Biochemist: The target is a bacterial cytosolic protein: MMSGTHKHRKNIVNRLARIEGHVRAVKQMAQEDRDCGDLLIQLAAIRSALDNCGKLILKDHLEGCVMEAVRNSDEAVVVKLNEAIDKYIK

The starting antibody Fv, numbered sequentially along each chain, is: VH: QITLKESGPTLVKPTQTLTLTCTFSGFSLSDLGVILSWIRQPPGKALEWLASINYVDKTYNNPSLKSRLTVTKDTSKNQVVLTMTNMDPVDTATYYCARGYDKGGDFQGFDIWGQGTLVTVSS VL: DIQMTQSPSSLSTSVGDRVTITCRASQDIDNQLAWYQQKPGKAPKLLIYAASTLQSGVASRFSGSGSGTDFTFTISSLQPEDVATYFCQQGYDEPLTFGQGTKLEIK

Predicted complex (target, then binder):
Amino acid sequence: MMSGTHKHRKNIVNRLARIEGHVRAVKQMAQEDRDCGDLLIQLAAIRSALDNCGKLILKDHLEGCVMEAVRNSDEAVVVKLNEAIDKYIK
Amino acid sequence: QITLKESGPTLVKPTQTLTLTCTFSGFSLSDLGVILSWIRQPPGKALEWLASINYVDKTYNNPSLKSRLTVTKDTSKNQVVLTMTNMDPVDTATYYCARGYDKGGDFQGFDIWGQGTLVTVSS
Amino acid sequence: DIQMTQSPSSLSTSVGDRVTITCRASQDIDNQLAWYQQKPGKAPKLLIYAASTLQSGVASRFSGSGSGTDFTFTISSLQPEDVATYFCQQGYDEPLTFGQGTKLEIK
Repeated sequence: MMSGTHKHRKNIVNRLARIEGHVRAVKQMAQEDRDCGDLLIQLAAIRSALDNCGKLILKDHLEGCVMEAVRNSDEAVVVKLNEAIDKYIK
Repeated sequence: QITLKESGPTLVKPTQTLTLTCTFSGFSLSDLGVILSWIRQPPGKALEWLASINYVDKTYNNPSLKSRLTVTKDTSKNQVVLTMTNMDPVDTATYYCARGYDKGGDFQGFDIWGQGTLVTVSS
Repeated sequence: DIQMTQSPSSLSTSVGDRVTITCRASQDIDNQLAWYQQKPGKAPKLLIYAASTLQSGVASRFSGSGSGTDFTFTISSLQPEDVATYFCQQGYDEPLTFGQGTKLEIK
């Protein structure tokens, strides 16, 4: 719990597995010369799934950094957290 | 306009294999984000998710039952079939098929349900 | 597996009263929670998904809130047609799991 598996890790892996399968299906649609509009709708859905997966990874990272900072009273972790926020939220 | 209907035997003997068919209309299993699932409810008890098949043909089975469950589809007939082996009296339940959606990787609930079929497992 | 625990298991109240039902997940499920209504002999009906999003065609007196592990379902003013069993369901990870239900009755 305190130093074990991250609480969203299984879900993140499962989300990535679903995205992988979806990309494979769209590749097949392109090989079958499916309508361009249909391909674009699928790609938009894949991009949305990647965005949501990334948000969950960021949330998990931030929660981990906050817990480390609290446990260790470490100001360097707070600086690192602020840097991550600046990179993702701009 | 959108319908799901379960069909199959209502009485099954212990050890037999149950085959249930979900016939649907008004949508395609290949529609973006669609998930079709089998869910059961023993009399007076909570719902239990059994298995799903999604719009890219990936199947998911409840781990507690996964060796007993097979889900297949027949797109030409608008059907999804559940096969469940080695039936036992504890498997007596109302069996539902239900449609759900995945949006951006997030499950949006089961928005359409069949009326359900009671399957009794007894000698 | 993610266990979903509802409270209370049954509730008896009057027409016009505010009804509150809670659901607790055994782990953080973000906002991946749905609420259903089930009347005797009928299939479940989806009321709320993503913890707080009202399903199309569902009356506005129904609402949901919460994230993480603690979720609340509310009927702002109970109507006679709301007599049913209500249950939550997490859609976060397989196996998808349901709460045991809350039976709602009118006094």

Structural biologist: All structures and effects on binding here are computed predictions, not measurements.

Biochemist: What's the binding outcome of heavy-chain K58→Q?

Structural biologist: A predicted improvement. The lysine, in CDR-H2, has no consistent contact with the target, whereas glutamine brushes the target's A17, R18 and G21. Removing a positive charge near R18 may matter more than those light contacts. This candidate becomes the baseline.

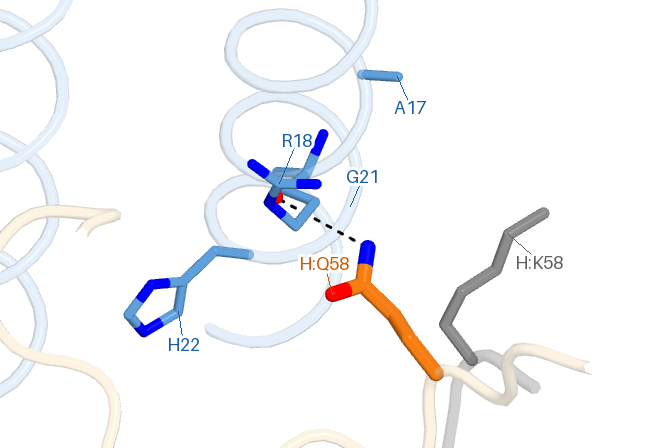
Heavy-chain K58→Q, with the old side chain in gray, the new one in orange, and target A17, R18, G21 and H22 in blue. Each close-up shows one of several predicted models, with close polar atoms joined by dashes; a bond that most other predictions lack is treated as absent in the text.

Biochemist: Does light-chain D30→N improve complementarity with the target?

Structural biologist: No, predicted binding is essentially unchanged. This CDR-L1 aspartate forms a salt bridge with target K59, and asparagine makes a hydrogen bond there instead. The negative charge seems dispensable, but the baseline stays as it is.

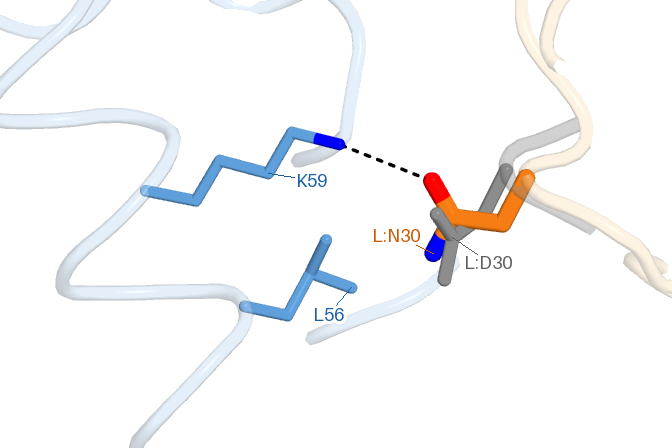
Light-chain D30→N beside target L56 and K59.

Biochemist: Identify the impact of heavy-chain D102→E on binding strength.

Structural biologist: Modelled binding strength is unaffected. In the current baseline, this CDR-H3 aspartate has no stable target partner, while the longer glutamate forms a salt bridge with target R18. The added contact brings no evident benefit, so aspartate stays.

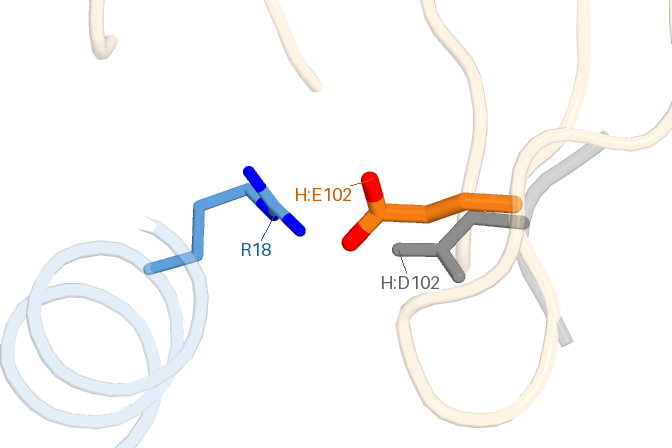
Heavy-chain D102→E beside target R18.

Biochemist: Is the light-chain Y92→S candidate a better binder than the baseline?

Structural biologist: No, it's predicted to be poorer. The CDR-L3 tyrosine hydrogen-bonds to target H8, rests against target N11 and makes a backbone hydrogen bond with it. Serine offers only hydrogen bonding to N11. Light-chain D28 also leaves target K7 for a salt bridge with target K59, and heavy-chain Q58 settles against target R18. The ring probably helps organize this patch, and it stays.

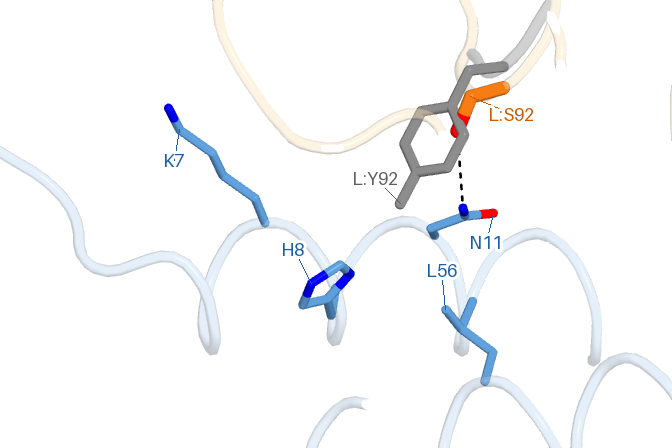
Light-chain Y92→S with target K7, H8, N11 and L56.

Biochemist: What's the outcome of light-chain D30→L?

Structural biologist: An improvement in predicted binding. The salt bridge with target K59 goes, and leucine nestles against target H8 and L56. Since asparagine also removes the charge but gives no gain, the benefit probably comes from covering those residues with a nonpolar side chain. Leucine joins the baseline.

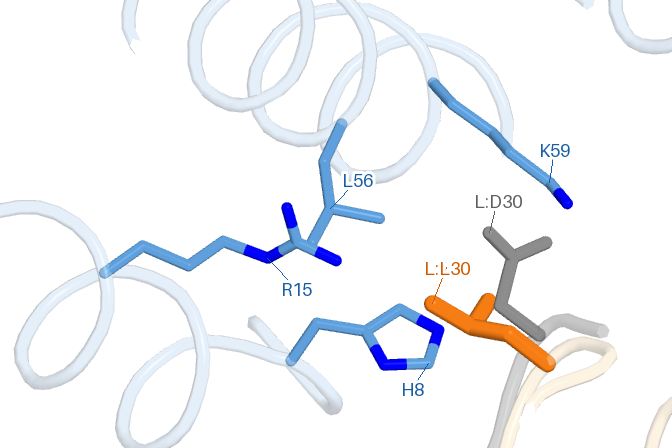
Light-chain D30→L with target H8, R15, L56 and K59.

Biochemist: On this baseline, does heavy-chain D102→E improve complementarity?

Structural biologist: No, computed binding is unchanged. Here both aspartate and glutamate form a salt bridge with target R18, so the extra length appears to add little. With glutamate, light-chain D28 also lies near the similarly charged target E63. Aspartate stays.

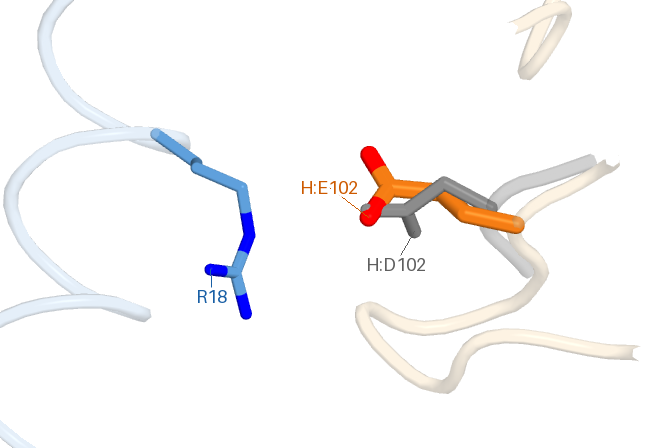
Heavy-chain D102→E with target R18.

Biochemist: How does light-chain Y92→S affect binding strength now?

Structural biologist: Predicted binding strength decreases. Serine hydrogen-bonds to target N11, but gives up tyrosine's hydrogen bond to target H8 and its packing against both residues. Light-chain D93 loses its own hydrogen bond to N11. Light-chain D93 and E94 pick up contacts with target K10, and E94 pairs with target R18, yet these apparently cannot replace the ring. Tyrosine is kept.

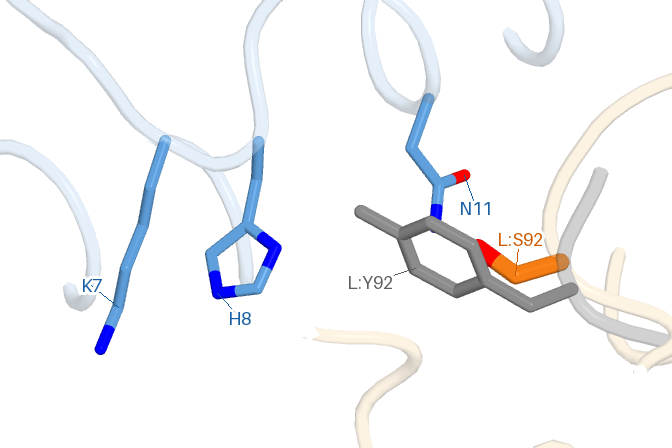
Light-chain Y92→S beside target K7, H8 and N11.

Biochemist: Does the heavy-chain D106→G candidate bind better than the baseline?

Structural biologist: No, it's predicted to be far poorer. This CDR-H3 aspartate forms a salt bridge with target R15, and glycine holds no lasting contact with the target. The substitution probably removes an anchor and may also loosen the loop. It is not carried forward.

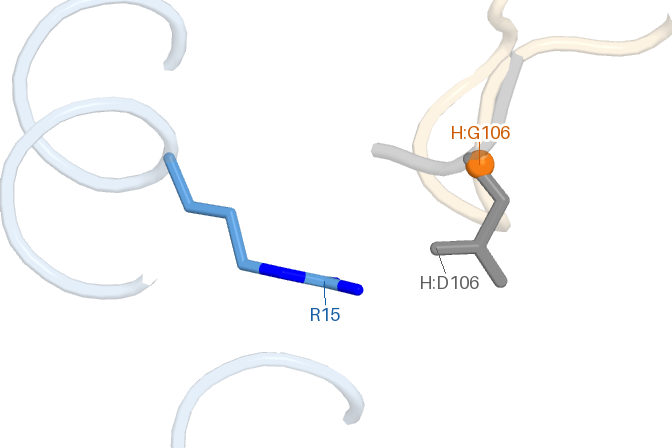
Heavy-chain D106→G beside target R15.

Biochemist: What does light-chain D28→T do to binding?

Structural biologist: It brings a predicted reduction. The CDR-L1 aspartate lies against target K7 and H8 and forms a salt bridge with K7. Threonine still touches K7, but loses the charge pairing and the H8 contact, either of which could account for the drop. The baseline keeps aspartate.

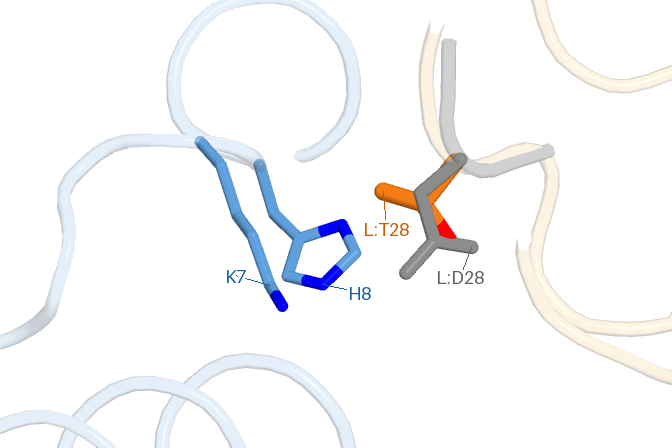
Light-chain D28→T beside target K7 and H8.

Biochemist: Does heavy-chain Y55→F improve complementarity at the interface?

Structural biologist: Yes, modelled binding improves. This CDR-H2 tyrosine both leans on target H22 and hydrogen-bonds to it, while phenylalanine keeps only the ring contact. The contacts alone don't explain the gain, though the hydroxyl's bond may not repay the cost of shedding water. Phenylalanine enters the baseline.

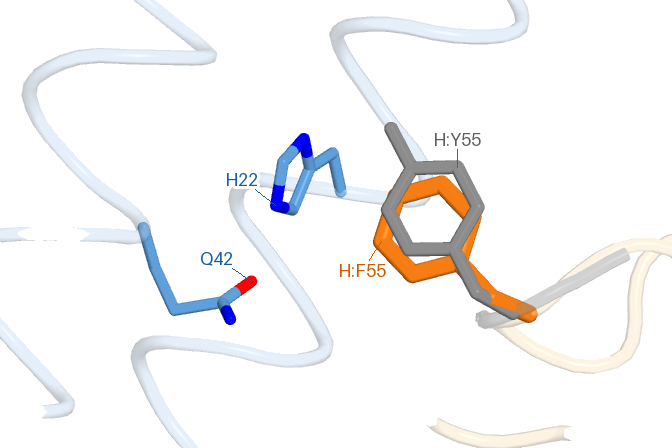
Heavy-chain Y55→F with target H22 and Q42.

Biochemist: Identify the impact of heavy-chain G105→Y.

Structural biologist: Predicted binding strength falls sharply. This CDR-H3 glycine makes a backbone hydrogen bond with target R18. Tyrosine instead presses against target R18, I19 and A49 and hydrogen-bonds to target H22.

The effects spread. Target R18 loses its salt bridge with heavy-chain D102 and gains one with light-chain E94, and heavy-chain D106 gains a hydrogen bond to target N52. Light-chain D93 loses its packing against target N11, and light-chain D28 approaches the like charge of target E63. The bulky ring seems to fit only by rearranging the interface, so glycine stays.

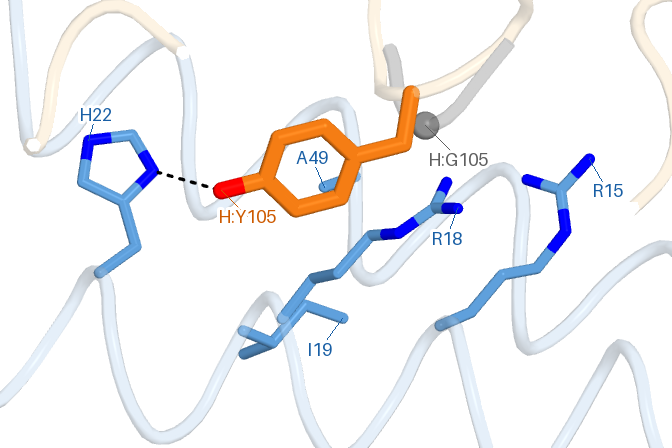
Heavy-chain G105→Y among target R15, R18, I19, H22 and A49.

Biochemist: Is the heavy-chain G105→D candidate better than the baseline?

Structural biologist: No, it's expected to bind more weakly. Aspartate trades the backbone hydrogen bond for a salt bridge with target R18, and heavy-chain Y60 comes to rest against that arginine. Both replacements lose the backbone bond, which suggests that glycine's small size or backbone freedom matters more than a matching charge. The baseline is unchanged.

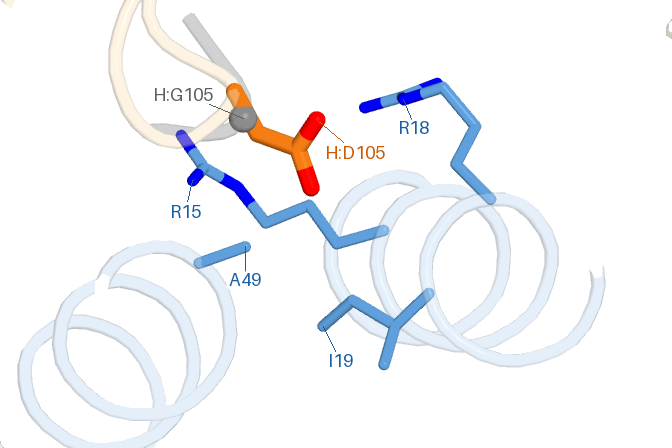
Heavy-chain G105→D among target R15, R18, I19 and A49.

Biochemist: What's the binding outcome of heavy-chain V56→Y?

Structural biologist: No meaningful shift is predicted. Either side chain at this CDR-H2 position covers G21, H22 and A25 on a target helix. Tyrosine adds a hydrogen bond to the backbone of target R18, but heavy-chain Q58 loses its bond to the backbone of target A17, and heavy-chain G105 loses its bond to R18. The gain and losses may cancel, and valine stays.

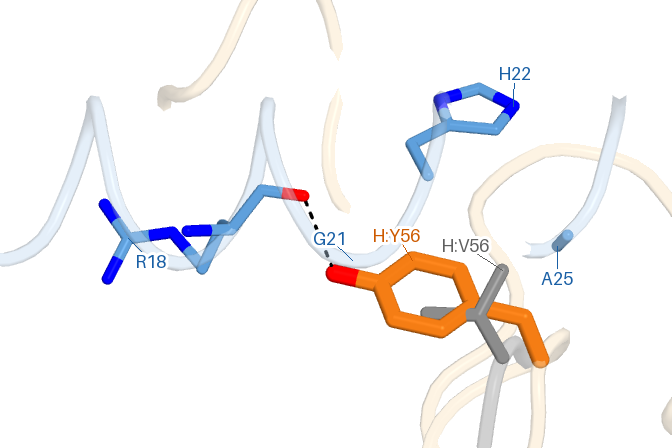
Heavy-chain V56→Y with target R18, G21, H22 and A25.

Biochemist: Does heavy-chain F55→R improve the fit to the target?

Structural biologist: No, predicted binding worsens. Arginine hydrogen-bonds to target Q42 but gives up the packing against target H22 that both phenylalanine and tyrosine provide. An aromatic face seems to suit that histidine better than a flexible, charged side chain does. Phenylalanine remains.

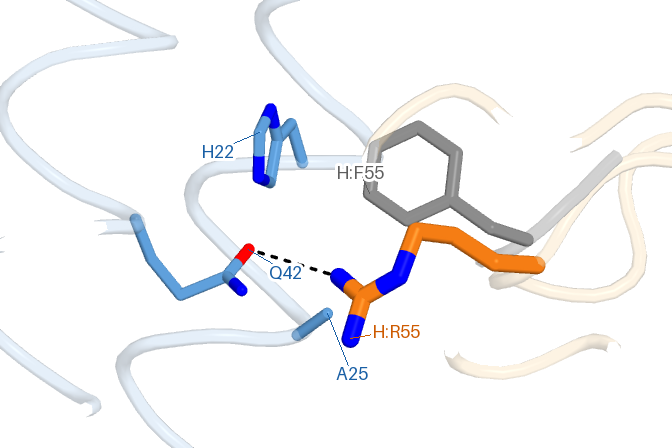
Heavy-chain F55→R with target H22, A25 and Q42.

Biochemist: What impact does heavy-chain D106→N have on binding strength?

Structural biologist: Computed binding strength is about the same. The salt bridge with target R15 becomes a hydrogen bond. Set beside the glycine result, this suggests that a polar side chain reaching R15 matters more than the charge itself. The baseline retains aspartate.

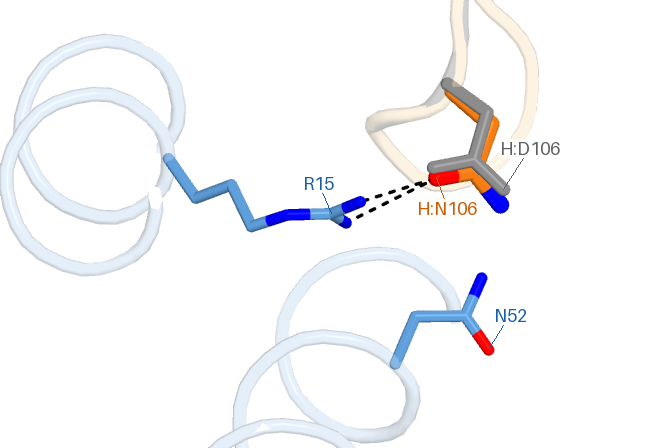
Heavy-chain D106→N beside target R15 and N52.

Biochemist: Is the heavy-chain L32→S candidate a better binder than the baseline?

Structural biologist: No, it's modelled as a poorer one. The CDR-H1 leucine sits against target A45, whereas serine only grazes target H22, Q42 and A45. A small polar side chain probably leaves that nonpolar spot poorly covered, so leucine stays.

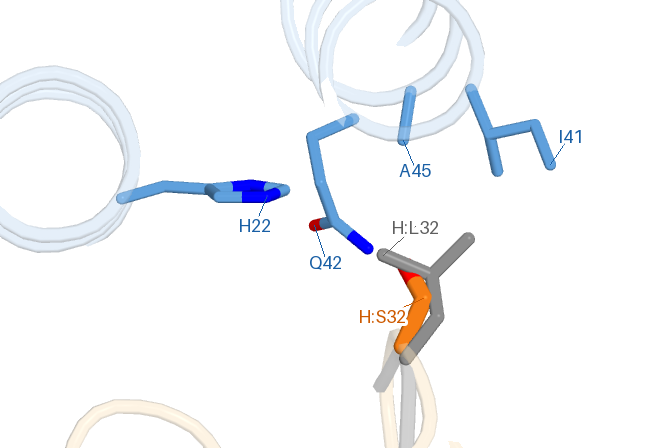
Heavy-chain L32→S with target H22, I41, Q42 and A45.

Biochemist: Which candidate ranks best overall?

Structural biologist: The one combining heavy-chain K58→Q, heavy-chain Y55→F and light-chain D30→L. It is predicted to bind far better than the starting design, with moderate confidence in the modelled interface. Its sequence is: VH: QITLKESGPTLVKPTQTLTLTCTFSGFSLSDLGVILSWIRQPPGKALEWLASINFVDQTYNNPSLKSRLTVTKDTSKNQVVLTMTNMDPVDTATYYCARGYDKGGDFQGFDIWGQGTLVTVSS VL: DIQMTQSPSSLSTSVGDRVTITCRASQDILNQLAWYQQKPGKAPKLLIYAASTLQSGVASRFSGSGSGTDFTFTISSLQPEDVATYFCQQGYDEPLTFGQGTKLEIK

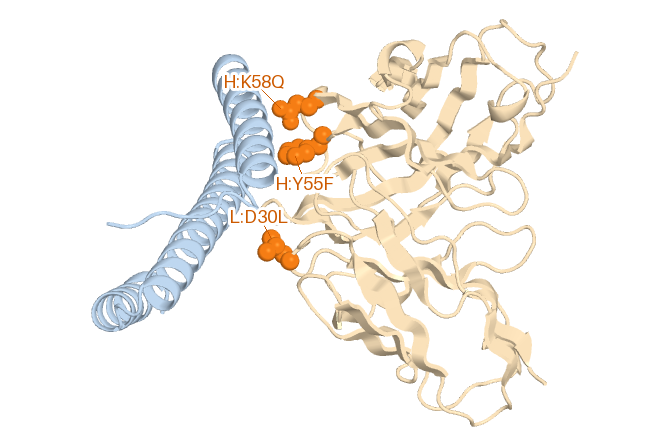
The whole final complex, with the target in pale blue, the binder in pale orange and the side chains that differ from the start as orange spheres.

Biochemist: What does this target want from a binder?

Structural biologist: Along the target's helices, the predictions favor nonpolar packing from the heavy chain: leucine at 32 against target A45, phenylalanine at 55 against target H22, and valine or tyrosine at 56 over target G21, H22 and A25. At heavy-chain 58 they prefer glutamine, which hydrogen-bonds to the backbone of target A17, over lysine.

Around the target's arginines, they favor glycine at heavy-chain 105 for its backbone bond to R18, and aspartate or asparagine at heavy-chain 106 for R15. Either acidic residue serves at heavy-chain 102.

In the light chain, they favor aspartate at 28 for target K7, leucine at 30 for target H8 and L56, and tyrosine at 92 for target H8 and N11. Light-chain D93 and heavy-chain G104 also hydrogen-bond to target N11 and N52 respectively, though no substitution tests them.

The largest predicted losses come from putting a bulky ring at heavy-chain 105 or removing the side chain at heavy-chain 106. The predictions also argue against aspartate at heavy-chain 105, arginine at heavy-chain 55, threonine at light-chain 28, and serine at heavy-chain 32 or light-chain 92. A new salt bridge or hydrogen bond is not expected to help here when it displaces existing packing or backbone contacts.